# Mutating a nanobody against bacterial acylphosphatase

The target, a bacterial acylphosphatase: MEKVLYKIVVKGKVQGVWFRKYTFNEATRLGIKGFVKNEINNTVYIEAEGTLTTLNEFVKWLHKGSPLSKVSLVTFEMDKLKYYKNFEIYS

The starting nanobody, numbered sequentially along its chain: QVQLVESGGGLVQAGGSLRLSCAASGFTDTILFMAWYRQAPGKEREWVAAITTRGGSTKYADSVKGRFTISRDNAKNTVYLQMNSLKPEDTAVYYCYVLSPTDYWGQGTQVTVSA

The structures here are computed, so read every effect on binding as a prediction, not a measurement.

## 1. What do L32D and P101V do to the starting design?

Together they are predicted to boost binding, and this mutant becomes the parent. In CDR1, aspartate lies against target F76 as leucine did. In CDR3, valine takes over proline's contact with target H63. The partners stay the same, so the contacts neither explain the gain nor show which mutation supplies it.

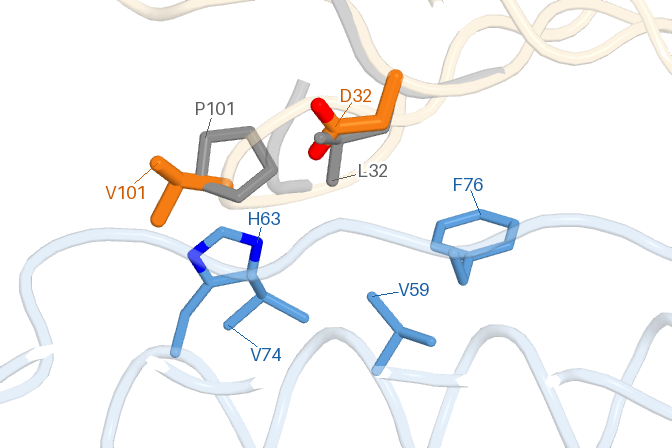
L32D and P101V near target V59, H63, V74 and F76, with old side chains gray, new ones orange and target residues blue. Each close-up shows one of several predicted models, with close polar atoms joined by dashes; the text counts only contacts that most of the models share.

## 2. How does Y97W fare?

The modelled interface deteriorates sharply, and the parent stays. The CDR3 tyrosine only grazes N56 on a target helix, yet with tryptophan there is no reliable binding pose. The larger ring may not fit, though no contacts are available to confirm this.

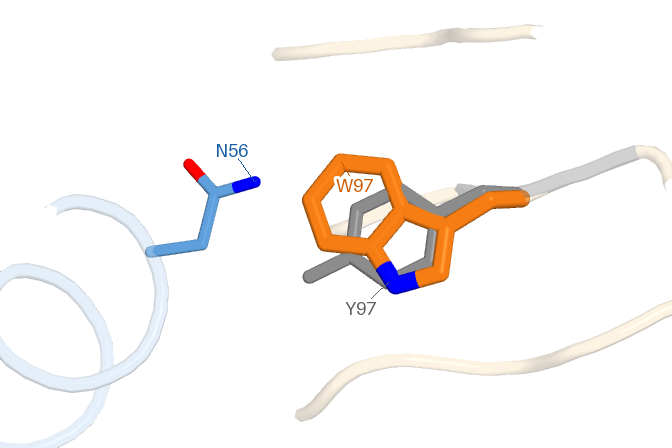
Y97W near target N56, with the mutant laid onto the parent's pose.

## 3. What follows from R54Y?

This mutation is predicted to weaken binding and is dropped. In CDR2, tyrosine rests against T75 on a target strand, just as arginine did, while binder F33 loses touch with target M78. The ring gains no new partner, but the cause of the decline is unclear.

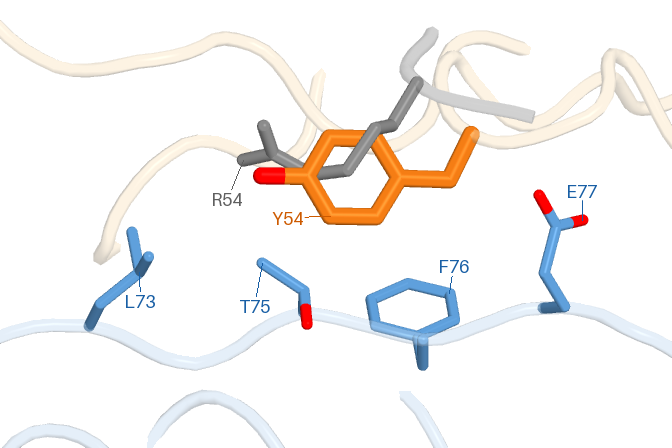
R54Y beside target L73, T75, F76 and E77.

## 4. What happens with D32F and L99S?

The pair is predicted to diminish binding greatly, so neither is kept. In the parent, L99 of CDR3 nestles among target N56, V59, K60 and F76. The mutant binds in a different pose, with S99 hydrogen-bonded to target N38 and F32 against target S91 instead of F76. Losing the leucine's nonpolar bulk is a plausible cause, but this mutant cannot separate the two mutations.

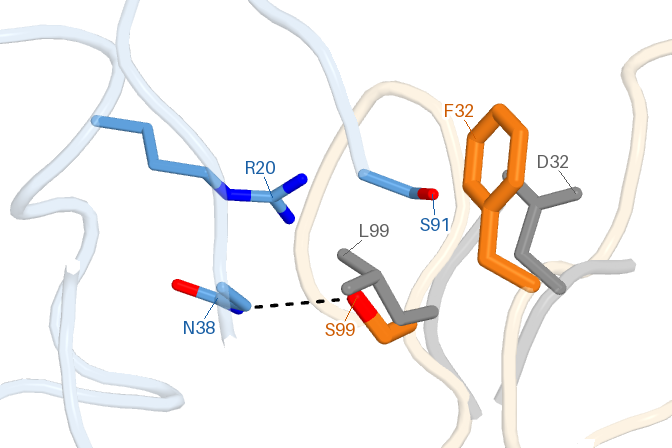
L99S and D32F near target R20, N38 and S91, with the parent laid onto the new pose.

## 5. What does L99D do by itself?

The modelled interface deteriorates severely, and the mutation is discarded. Again the nanobody shifts: D99 forms a salt bridge with target R20 and lies against target N38, hydrogen-bonding to it. Aspartate is probably a poor match for the nonpolar surface of target V59 and F76 that leucine covered.

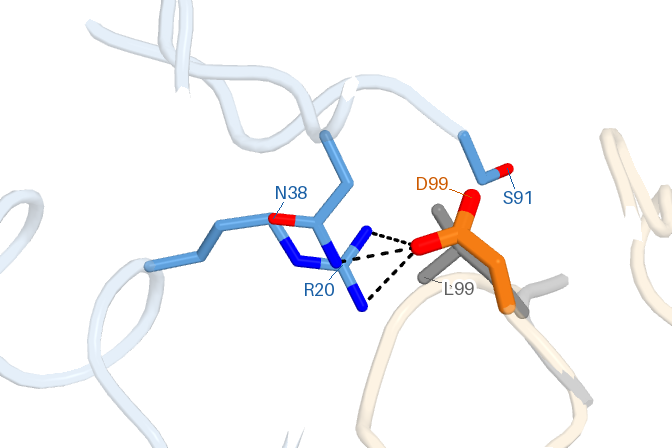
L99D near target R20, N38 and S91, with the parent laid onto the new pose.

## 6. How does the design respond to Y97R?

Binding is predicted to weaken drastically, and the parent stands. Replacing the tyrosine beside target N56 with a long, positive side chain leaves no dependable pose. Tryptophan did the same, which suggests that this position matters more than its light contact implies.

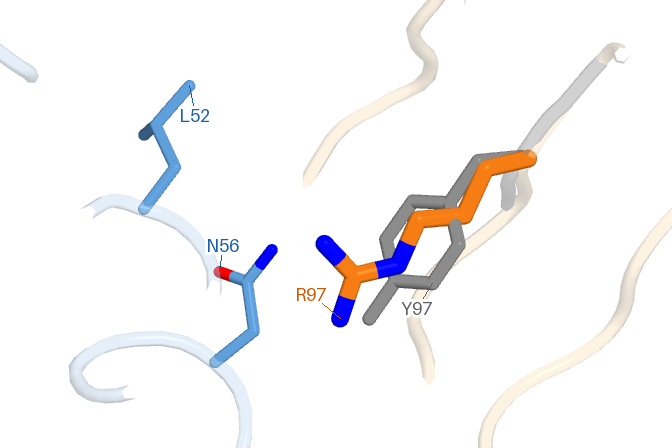
Y97R near target L52 and N56, with the mutant laid onto the parent's pose.

## 7. What is the effect of A50I?

It is predicted to diminish binding substantially and is not kept. The CDR2 alanine touches target M78, and isoleucine reaches target L52 as well. Binder D32 also gains a hydrogen bond to target H63. However, binder F33 and T52 come away from M78, and binder S57 loses its hydrogen bond to that residue's backbone. Even a nonpolar side chain seems to crowd this nonpolar spot when it outgrows alanine.

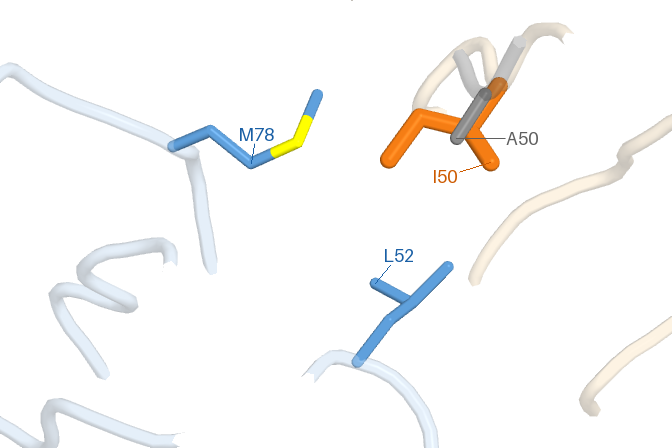
A50I against target L52 and M78.

## 8. Where do L99Y and D103Q lead?

The modelled interface deteriorates greatly, and both are dropped. In the parent's CDR3, L99 sits between the target's helix and strand, while D103 forms a salt bridge with target K60 despite the nearby negative charge of target E57. The mutant has no trustworthy pose. An oversized ring, the loss of the negative charge or both could be responsible.

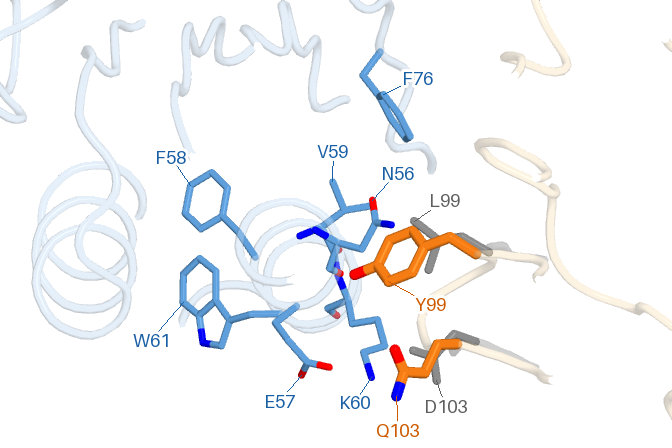
L99Y and D103Q near target N56 through W61 and F76, with the mutant laid onto the parent's pose.

## 9. What comes of A50V with R54T?

A large predicted weakening of binding leaves the parent in place. Binder T54 keeps the contact with target T75 and adds hydrogen bonds to target E77 and the F76 backbone. Binder V50 still touches target M78, but binder F33 and S57 lose their hold on it. The resemblance to A50I suggests crowding at position 50, although R54T may contribute.

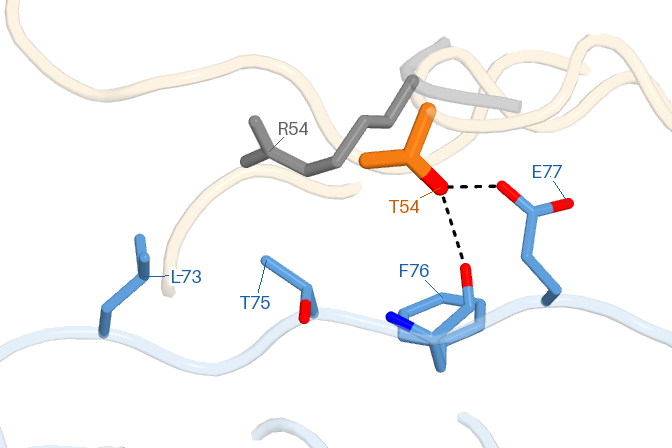
R54T beside target L73, T75, F76 and E77.

## 10. How do R54S and V101P perform together?

They are predicted to weaken binding greatly and are set aside. Serine trades the contact with target T75 for hydrogen bonds to target E77 and the F76 backbone. Proline meets target H63 as valine did, but binder L99 slips off target F76. That lost nonpolar contact may outweigh the new bonds, though it cannot be traced to either mutation.

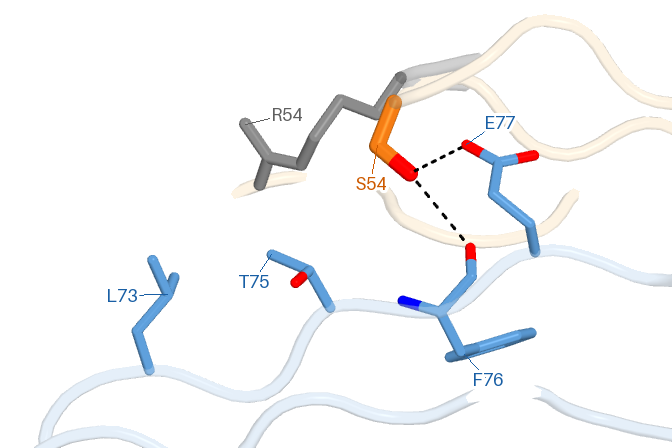
R54S beside target L73, T75, F76 and E77.

## 11. What does F33L change?

The modelled interface improves, making this mutant the parent. The CDR1 phenylalanine spanned target L52, F76 and M78, whereas leucine touches only F76. In return, the binder's framework engages: Y37 meets target L52 and hydrogen-bonds to target T53, and E46 reaches target M1. A smaller side chain that is still nonpolar may let the framework settle closer.

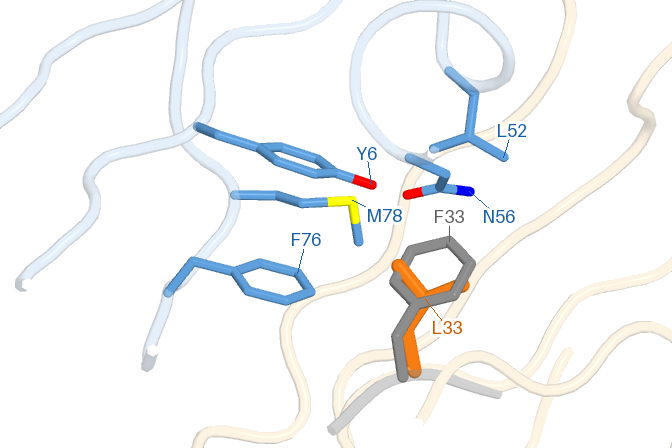
F33L among target Y6, L52, N56, F76 and M78.

## 12. What results from A50H, S100K and V101E?

The trio is predicted to diminish binding sharply, and none is kept. Histidine touches target L52 and M78, as alanine does in this parent. In CDR3, S100 skims target H63, and lysine merely extends that light contact to V59 and K60, while E101 stays against H63.

Binder K59 gains a salt bridge with target E2, and binder D32 reaches target T75, but the framework contacts of Y37 and E46 disappear. Bulk at position 50 may hold the framework away, though the new charges could also matter.

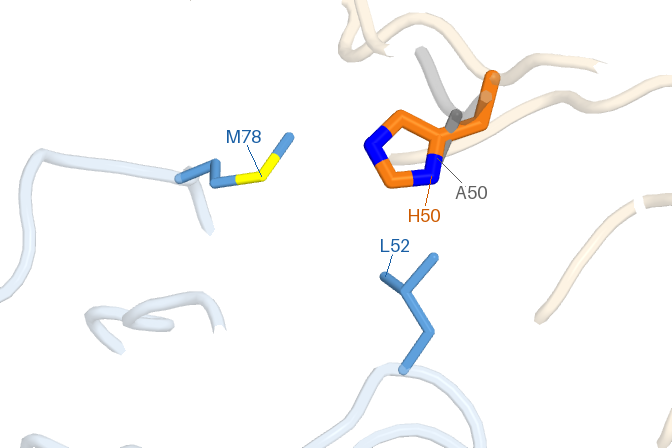
A50H against target L52 and M78.

## 13. And what about A50W with S100N?

Here the modelled interface deteriorates steeply, so the parent remains. Tryptophan contacts target L52 and M78, and asparagine only brushes target K60 and H63. Binder D32 gains a hydrogen bond to H63, but binder Y37 and E46 again lose their partners. Position 100 changes too, yet the pattern fits a shortage of room at position 50.

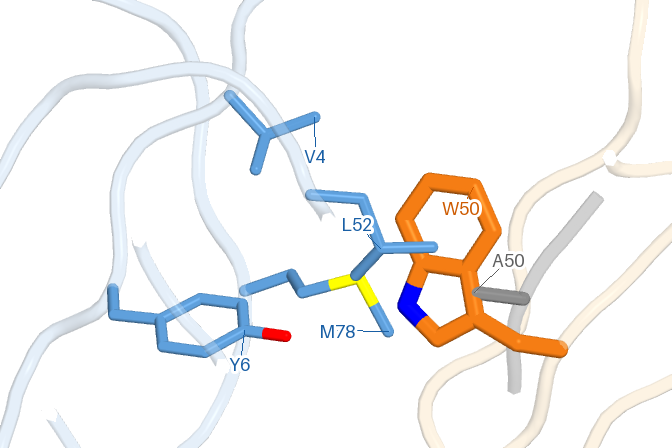
A50W among target V4, Y6, L52 and M78.

## 14. What do D32L, G55H and S57T do in combination?

They are predicted to strengthen binding, and all three pass into the new parent. Leucine returns to target F76, a natural nonpolar partner. In CDR2, H55 keeps glycine's backbone hydrogen bond to target E77 and adds packing against it. Binder T57 retains serine's bond to E77 and contact with target M78, but loses the bond to the M78 backbone. Binder A50 also leaves M78. Better packing may explain the gain, but no single mutation can be credited.

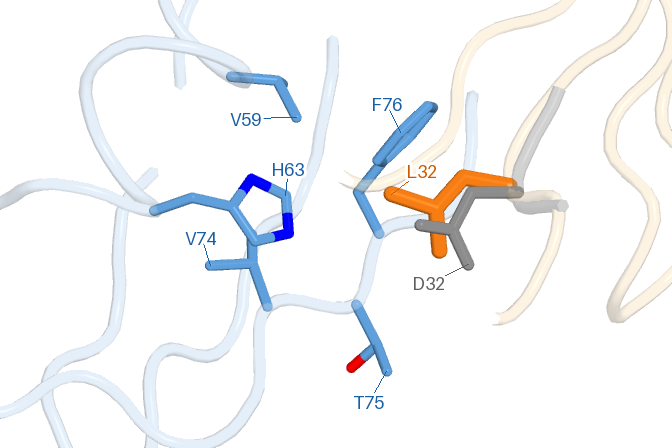
D32L near target V59, H63, V74, T75 and F76.

## 15. How does V101T compare with the parent?

Predicted binding is essentially unchanged, and valine stays. Threonine has nearly the same branched shape and rests against target H63 in the same way. This spot appears to tolerate a hydroxyl in place of a methyl group.

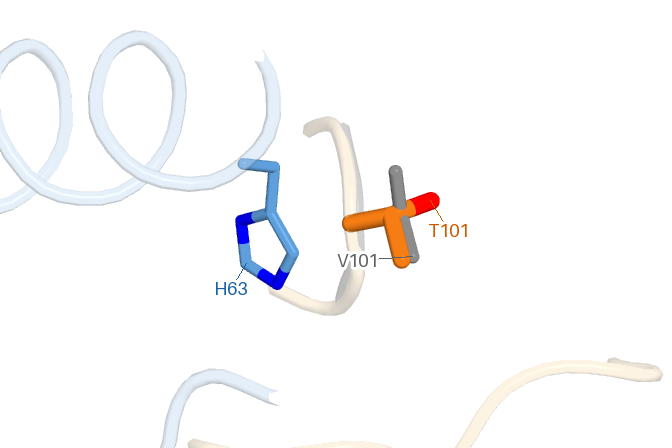
V101T beside target H63.

## 16. What happens with L32W?

Tryptophan is predicted to diminish binding, so leucine is retained. The ring keeps the contact with target F76 and extends to target T75. Its bulk may be awkward along this strand, but the contacts show no clear cause.

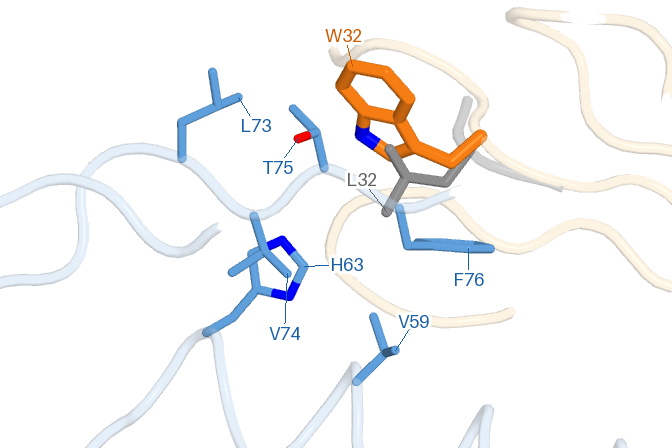
L32W near target V59, H63 and L73 through F76.

## 17. What follows from H55G and V101P?

The modelled interface deteriorates, and both reversions are dropped. Glycine preserves the backbone hydrogen bond to target E77 but gives up histidine's packing, while proline still touches target H63. Either the lost packing or proline's constraint on CDR3 could be the cost.

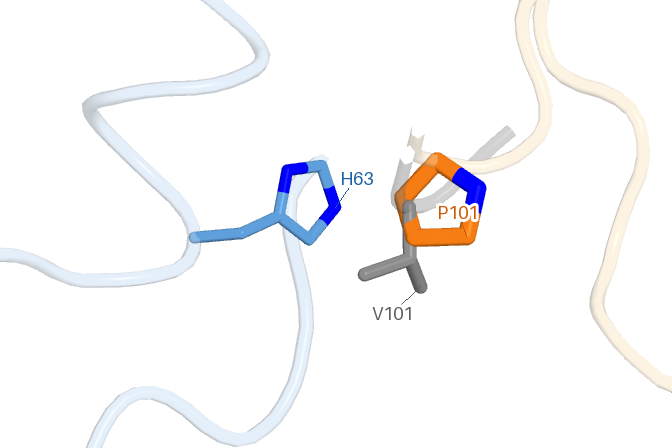
V101P beside target H63.

## 18. How do R54S, Y97E and D103N fare?

This combination is predicted to weaken binding and is not adopted. R54 only grazes target T75 and E77 in this parent, whereas serine hydrogen-bonds to E77 and the F76 backbone. Binder E97 swaps packing on target N56 for a hydrogen bond. Binder N103 bonds to target E57 and K60, removing both the like-charge pairing and the salt bridge.

Elsewhere, binder A50 and T102 gain contact with target M78 and K60 respectively, and binder W47 bonds to the target's E2 backbone but leaves M1. Binder Y37 loses target T53, and binder L99 loses K60. The new hydrogen bonds apparently fail to offset the lost packing and charge pairing.

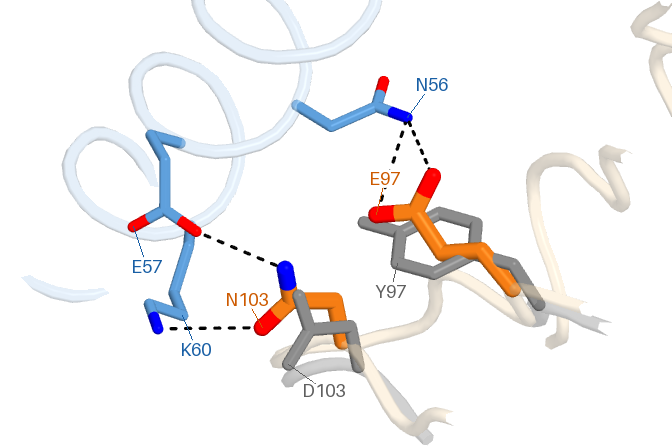
D103N and Y97E near target N56, E57 and K60.

## 19. What does L99N do?

It is predicted to diminish binding greatly, and the parent is kept. Asparagine still touches target F76 but loses N56, V59 and K60 on the helix. It is close to leucine in size and uncharged, so the site probably needs leucine's nonpolar character and shape.

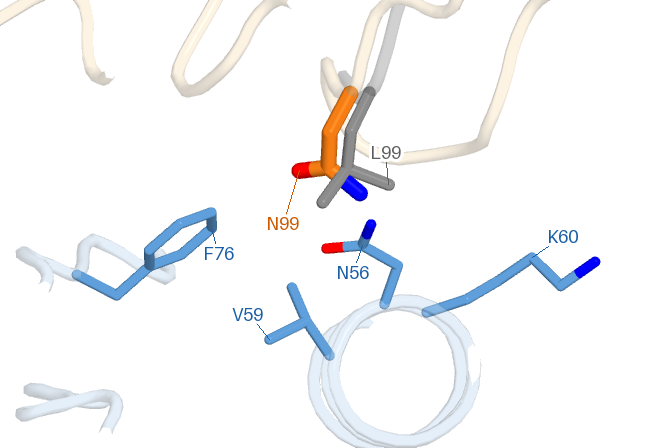
L99N near target N56, V59, K60 and F76.

## What this target wants from a binder

Mutant 14 is the best design overall, with a confidently modelled interface and predicted binding far stronger than at the start. It carries F33L, G55H, S57T and P101V, with position 32 back to leucine.

Its sequence: QVQLVESGGGLVQAGGSLRLSCAASGFTDTILLMAWYRQAPGKEREWVAAITTRHGTTKYADSVKGRFTISRDNAKNTVYLQMNSLKPEDTAVYYCYVLSVTDYWGQGTQVTVSA

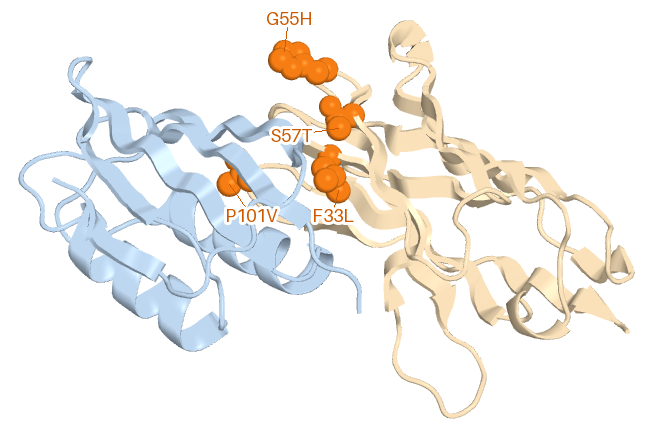
The final complex, with the target pale blue, the binder pale orange and side chains that differ from the start as orange spheres.

The predictions favor moderately sized nonpolar side chains around target F76. Binder L99 links that ring to the helix at N56, V59 and K60, and every mutant replacing it fares far worse. Leucine also outperforms phenylalanine at binder position 33 and tryptophan at 32. Near target L52 and M78, the models favor alanine at position 50.

Along the target's strand, the favored design uses T52, H55 and T57 to hydrogen-bond to and pack against E77 or M78. On the helix, binder Y37 bonds to T53, Y97 rests on N56, D103 pairs with K60, and valine or threonine at 101 meets H63. In the framework, W47 covers the target's N-terminal residues and L52, and K65 pairs with target E2.

The predictions argue against polar side chains at binder position 99, added bulk at 50, tryptophan or arginine at 97, and tyrosine at 54. They also caution against trading existing packing for extra hydrogen bonds.